The target surface covered by the binder was formed by several helices and nearby loops, and it mixed positively charged side chains with a cluster of aromatic rings. It belonged to a conserved phage C-terminal domain-containing protein from Sporosarcina, and the binder was a helical minibinder of 63 residues. None of these designs was made or tested, so every structure and outcome here was computed.

Target sequence: ELDVVSVIDYLNDKTTKQFNASSKATARLVTARLREGYSVFDCQKVIDTKAREWLDDPRWQKYLRPSTLFNATNFENYLEESRGIKSPASGPPKPFELDFSKGET

Starting binder sequence: SEEEKEKIKAVLKPISKSLDKLVKEGEQALDNSEEDNEELAQKVEDAMFMADAALMIIDEIAQ

Here is the predicted structure of the unmutated complex.
Amino acid sequence: ELDVVSVIDYLNDKTTKQFNASSKATARLVTARLREGYSVFDCQKVIDTKAREWLDDPRWQKYLRPSTLFNATNFENYLEESRGIKSPASGPPKPFELDFSKGET
Amino acid sequence: SEEEKEKIKAVLKPISKSLDKLVKEGEQALDNSEEDNEELAQKVEDAMFMADAALMIIDEIAQ
């Protein structure tokens, strides 16, 4: 409960939006991530990572919302993105990375 | 061709609008439910996820 409020307050602060932490839909999503063992800090890292990418983009800023950020599949992907483990959808094509490596060897 | 790309974007634009509405109305349905039916709530959440994923793909095409 308090952790859900903390996460949603952080999201609202970073995005200047007004999501309601008492929404059953929103609380369900955040609570589920916390029950899976993720921390409030993990949630904040996801918010930071995607806000940095999407907040100033009129097309993408609408996805700074609980239904996108805290969906199980998305959350795991975005958290890995925040840790530098993956660089998926916004990255260059996979051949680009491999081709430049091949050119050196 | 560029003309075909614009025709595809025009077809996808109203679909994108409908998907966004589905996500928002799904949230409202969960918020307004007087019963805690976990199975139904999970199905609504799954539908919202599918709509959101499709919406993101469509927006990537529009870039």

At the outset, the binder's first helix met target S23, K24, A25 and R65. Its second helix ran from target R28, past N71 and T68, to the aromatic residues W54, W60 and Y63. Each candidate was built from the best design so far and compared with it.

The first candidate modified the binder through F49V, and its predicted affinity rose. On the second helix, both phenylalanine and valine rested against target N71, so that contact did not require a large ring. Binder D59 and A62 also gained backbone hydrogen bonds with target R59, suggesting that the smaller side chain let the helix settle differently. V49 was kept.

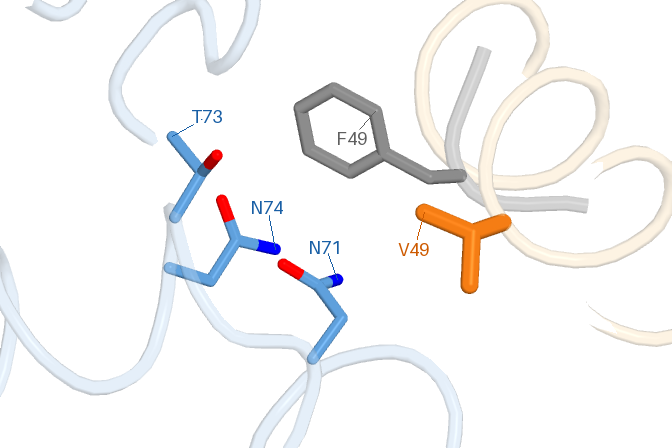
F49V is shown near target N71, T73 and N74, with the old side chain gray, the new one orange and target residues blue. Dashes in these pictures mark polar contacts in a single prediction; the discussion ignores those that don't recur across predictions.

According to the structural model, M56F together with E60T decreased binding. Binder M56 had nestled among target W54, W60, Y63, T68 and P92; phenylalanine kept the aromatic neighbors and reached P93 but lost T68 and P92. Binder E60 had leaned on target W60, which the shorter threonine only grazed. Either a rigid ring or a shortened reach could have been responsible, and both substitutions were dropped.

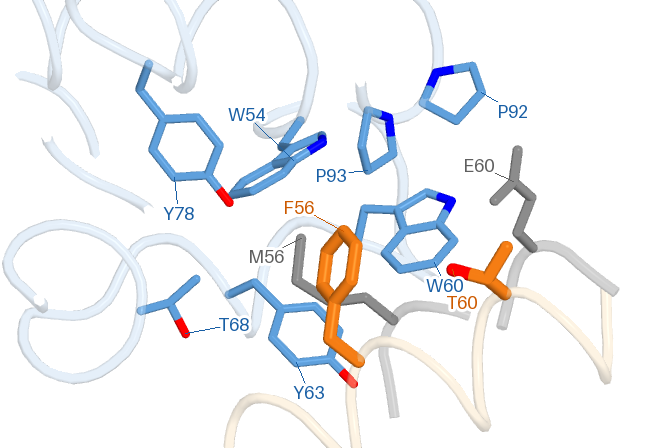
M56F and E60T are shown with target residues including W54, W60, Y63 and T68.

Candidate D52V gave a predicted gain in affinity. The aspartate, midway along the second helix, had formed a salt bridge with target R65 and a hydrogen bond to T68, whereas valine simply packed against T68. The recently gained backbone bonds to target R59 also disappeared. Burying a carboxylate strips away its water, and its polar bonds may not have repaid that cost here. V52 was carried forward.

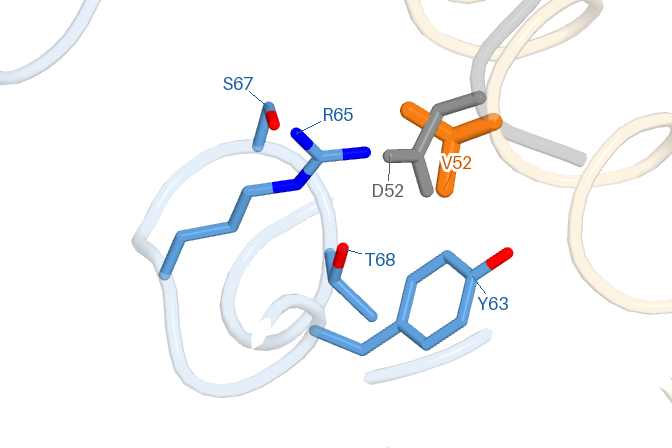
D52V is shown beside target Y63, R65, S67 and T68.

Once M56E was introduced, the modelled interaction weakened sharply. Methionine had contacted target W54, W60, Y63 and T68, but the glutamate variant could not be placed reliably on the target. A charged group was probably a poor match for this largely aromatic pocket. M56 stayed.

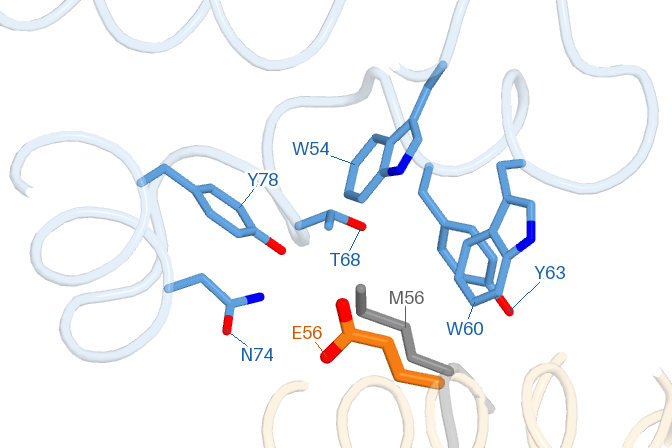
M56E is laid onto the earlier design's pose, near target W54, W60, Y63 and T68.

With Q42G and V49F as its modifications, the binder's predicted affinity fell steeply, and no dependable bound arrangement emerged. Glycine removed the side chain that had hydrogen-bonded to target R28, and it also tends to destabilize helices. Phenylalanine reversed the earlier favorable substitution beside target N71. Their shares of the loss could not be separated, and neither was kept.

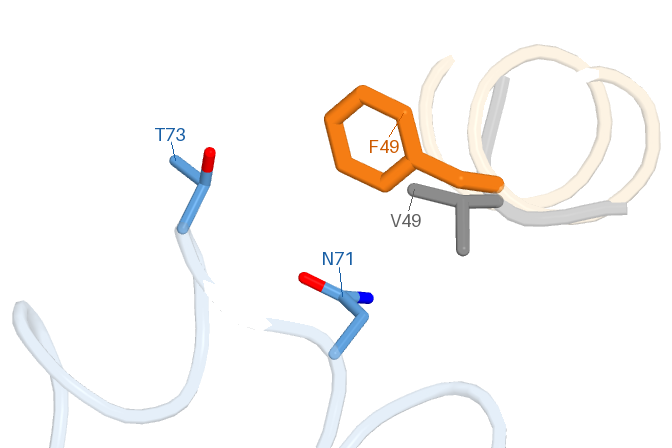
V49F is superimposed on the earlier design's pose, beside target N71 and T73.

In the model, D20E and E27M, both on the first helix, increased binding. Binder D20 had only brushed target R65, while the longer glutamate formed a salt bridge with it. Binder E27 had packed against target A25, and methionine extended that contact to L29 and S67, plausibly because a flexible nonpolar chain suited the alanine and leucine. Either substitution could have supplied the gain, and both were retained.

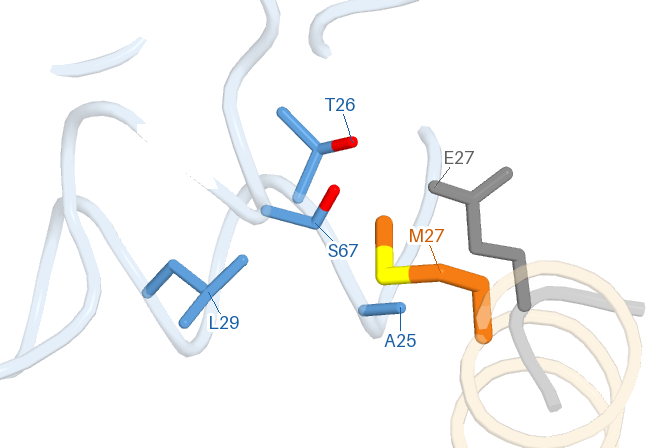
E27M is shown with target A25, T26, L29 and S67.

Candidate M48D brought a predicted loss of affinity. This second-helix methionine had made only glancing contact with target S67, and aspartate found no lasting partner. So small a contact explained little, though aspartate's low preference for helices may have contributed. M48 remained.

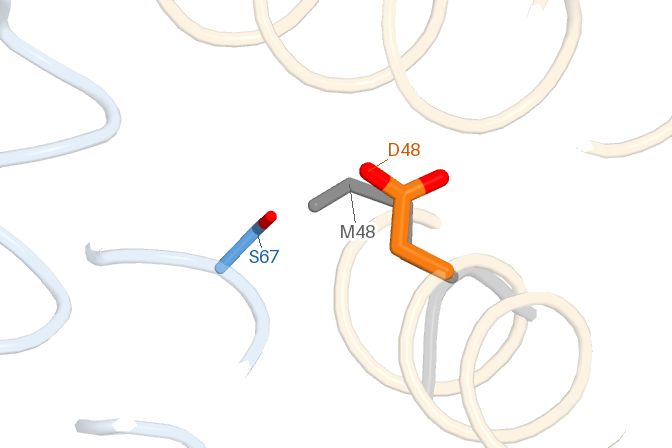
M48D is shown near target S67.

When L30A and E38V were introduced together, the computed interaction became much weaker, and the binder's placement was uncertain. Binder L30 had covered target A25 from the first helix, while E38 had formed a salt bridge with target R28 from the second. The pair removed nonpolar bulk and a complementary charge at once, so neither could be blamed alone. Both were discarded.

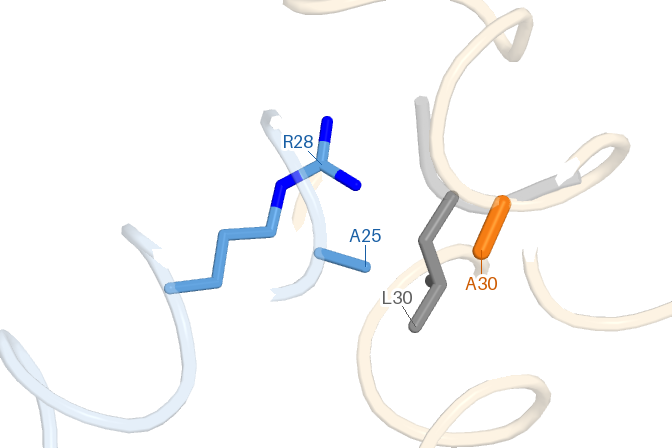
L30A is shown with target A25 and R28.

The next candidate altered the binder through D31L, and its expected affinity dropped greatly, leaving no trustworthy bound structure. At the end of the first helix, D31 had hydrogen-bonded to target S23 and the backbone of K24 and A25. Backbone amides exposed at the start of a helix are natural partners for a carboxylate, and leucine's inability to accept their hydrogen bonds likely explained the loss. D31 was preserved.

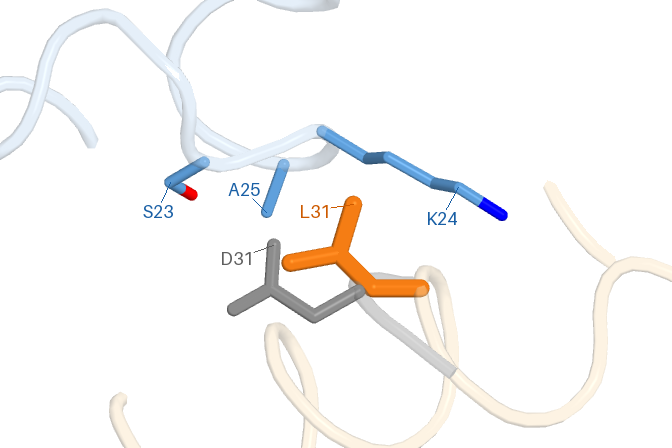
D31L is laid onto the earlier design's pose, beside target S23, K24 and A25.

According to the model, K9M with E38D improved binding. Position 9, on the first helix, had no persistent target contact with either side chain. Binder D38 kept the salt bridge to target R28 on a shorter tether, and the binder's terminal Q63 gained packing against target W60. These contacts did not reveal which substitution helped, and both went forward.

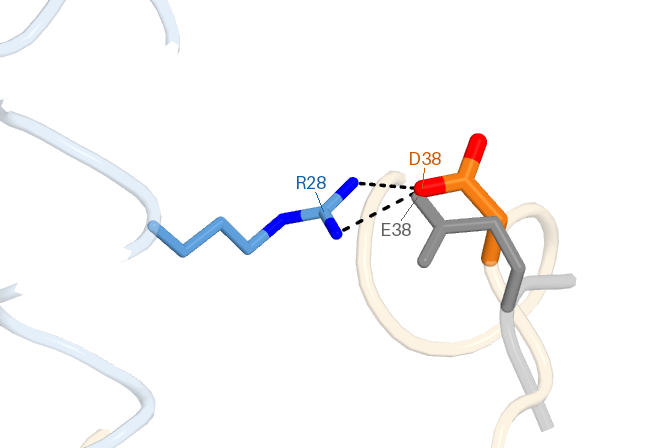
E38D is shown with target R28.

Candidate P14A led to a large predicted loss of affinity. Neither proline nor alanine at this first-helix position held a target contact, yet binder M56 lost its packing against target T68, and binder Q63 its packing against target R59. Proline can bend a helix, so it may have shaped the binder in a way that positioned distant side chains. P14 was left in place.

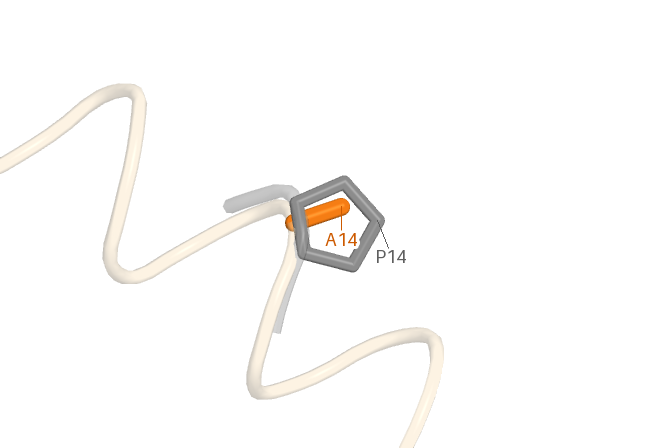
P14A is shown with the old binder laid onto the new pose and no target residue close enough to draw.

Once M56K was introduced, the predicted interaction weakened severely, with no convincing placement of the binder. Lysine is long and flexible like methionine, but its charged tip apparently could not replace the packing against target W54, W60, Y63 and T68. Both signs of charge had now fared badly here, and methionine stayed.

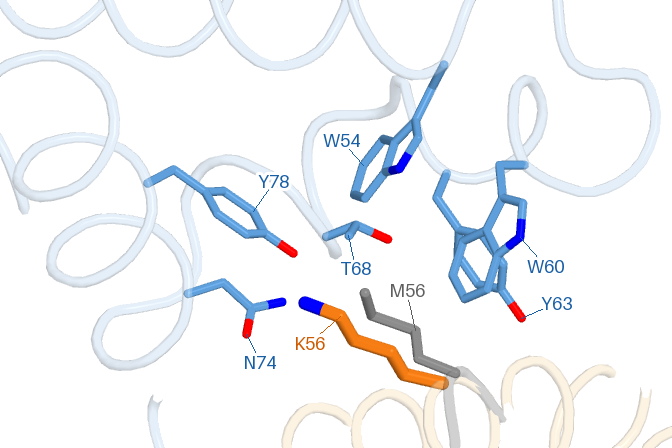
M56K is overlaid on the earlier design's pose, among target W54, W60, Y63 and T68.

The binder was next modified through A62D, and its computed affinity fell. Alanine, at the end of the second helix, had scarcely reached target R59, whereas aspartate packed against it and formed a salt bridge. Meanwhile, binder Q63 lost its packing against target W60. The new charge pair may have been worth less than the lost packing, and A62 was retained.

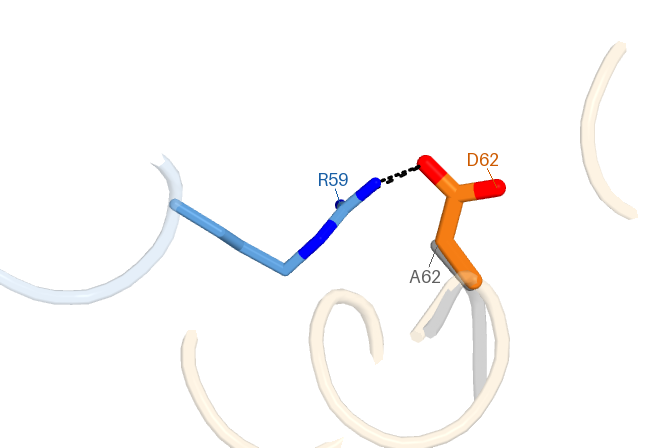
A62D is shown beside target R59.

In the structural model, combining M56K and A62D greatly decreased binding and left the bound arrangement unresolved. Any attraction between binder D62 and target R59 evidently failed to offset replacing methionine in the aromatic pocket. The result agreed with each substitution's separate loss, and the pair was rejected.

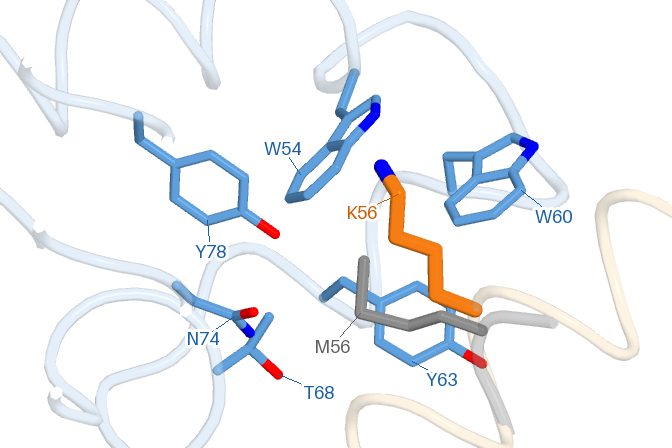
M56K is shown on the earlier design's pose, near target W54, W60, Y63 and T68.

The candidate carrying M9K and M48D showed a large predicted loss. Neither position touched the target consistently before or after, but binder Q63 lost its hydrogen bond and packing with target W60. M48D alone had cost less in an earlier design, which hinted at an indirect role for M9 without isolating it. Both methionines stayed.

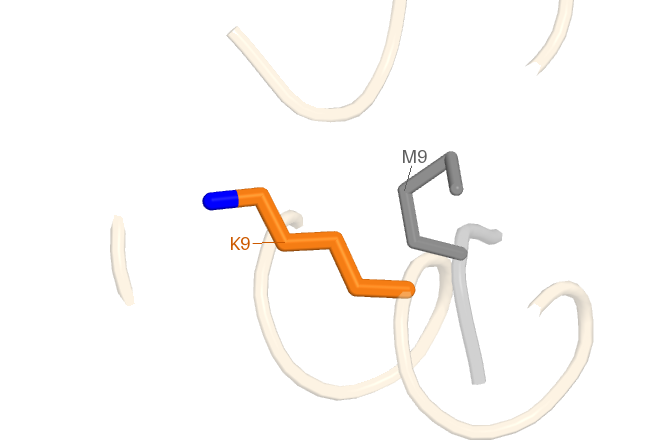
M9K is shown with no target residue close enough to draw.

After K43Y was introduced, the modelled interaction weakened. Neither lysine nor tyrosine at this second-helix position engaged the target steadily, so the contacts offered no explanation. K43 was kept.

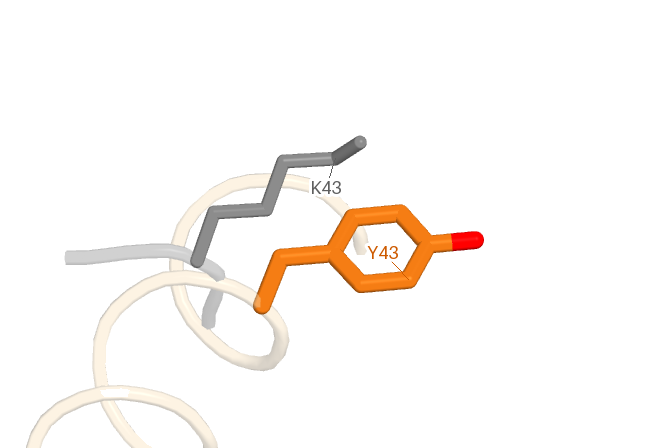
K43Y is shown in close-up, with no target residue near enough to be drawn.

The best design overall therefore carried K9M, D20E, E27M, E38D, F49V and D52V. It was predicted to bind far better than the starting design, and its interface was modelled with confidence.

Final binder sequence: SEEEKEKIMAVLKPISKSLEKLVKEGMQALDNSEEDNDELAQKVEDAMVMAVAALMIIDEIAQ

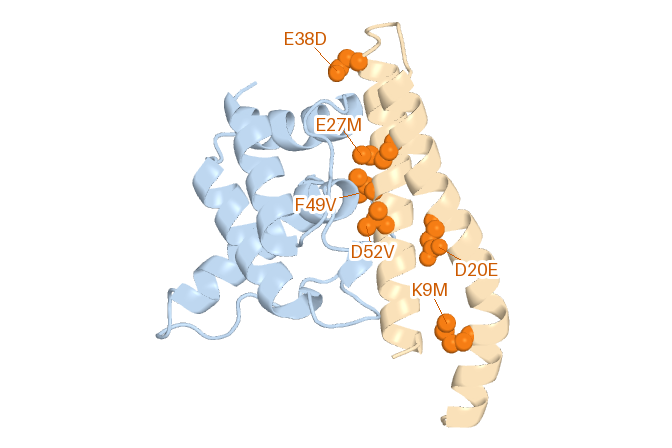
The final complex is shown with the target pale blue, the binder pale orange and the side chains that differ from the start as orange spheres.

For this target, the predictions favored a flexible, uncharged methionine at binder position 56, against target W54, W60, Y63 and T68. Around it, binder L55, D59, E60 and Q63 packed against target W60 or Y63, with D59 also pairing with target R59 and K62. At the other end, they favored an aspartate at binder position 31 to accept hydrogen bonds from target S23 through A25, alongside acidic binder residues at 38 and 45 and a glutamine at 42 around target R28.

Nonpolar side chains filled out the interface, with binder M27 and L30 over target A25 and compact valines at 49 and 52 against target N71 and T68. Binder E20 was less clearly important, since its salt bridge to target R65 was absent from the final interface. The predictions argued against charge at binder position 56, leucine at 31 and aspartate at 48 or 62, and against assuming that residues away from the interface, such as binder P14 and K43, were free to change.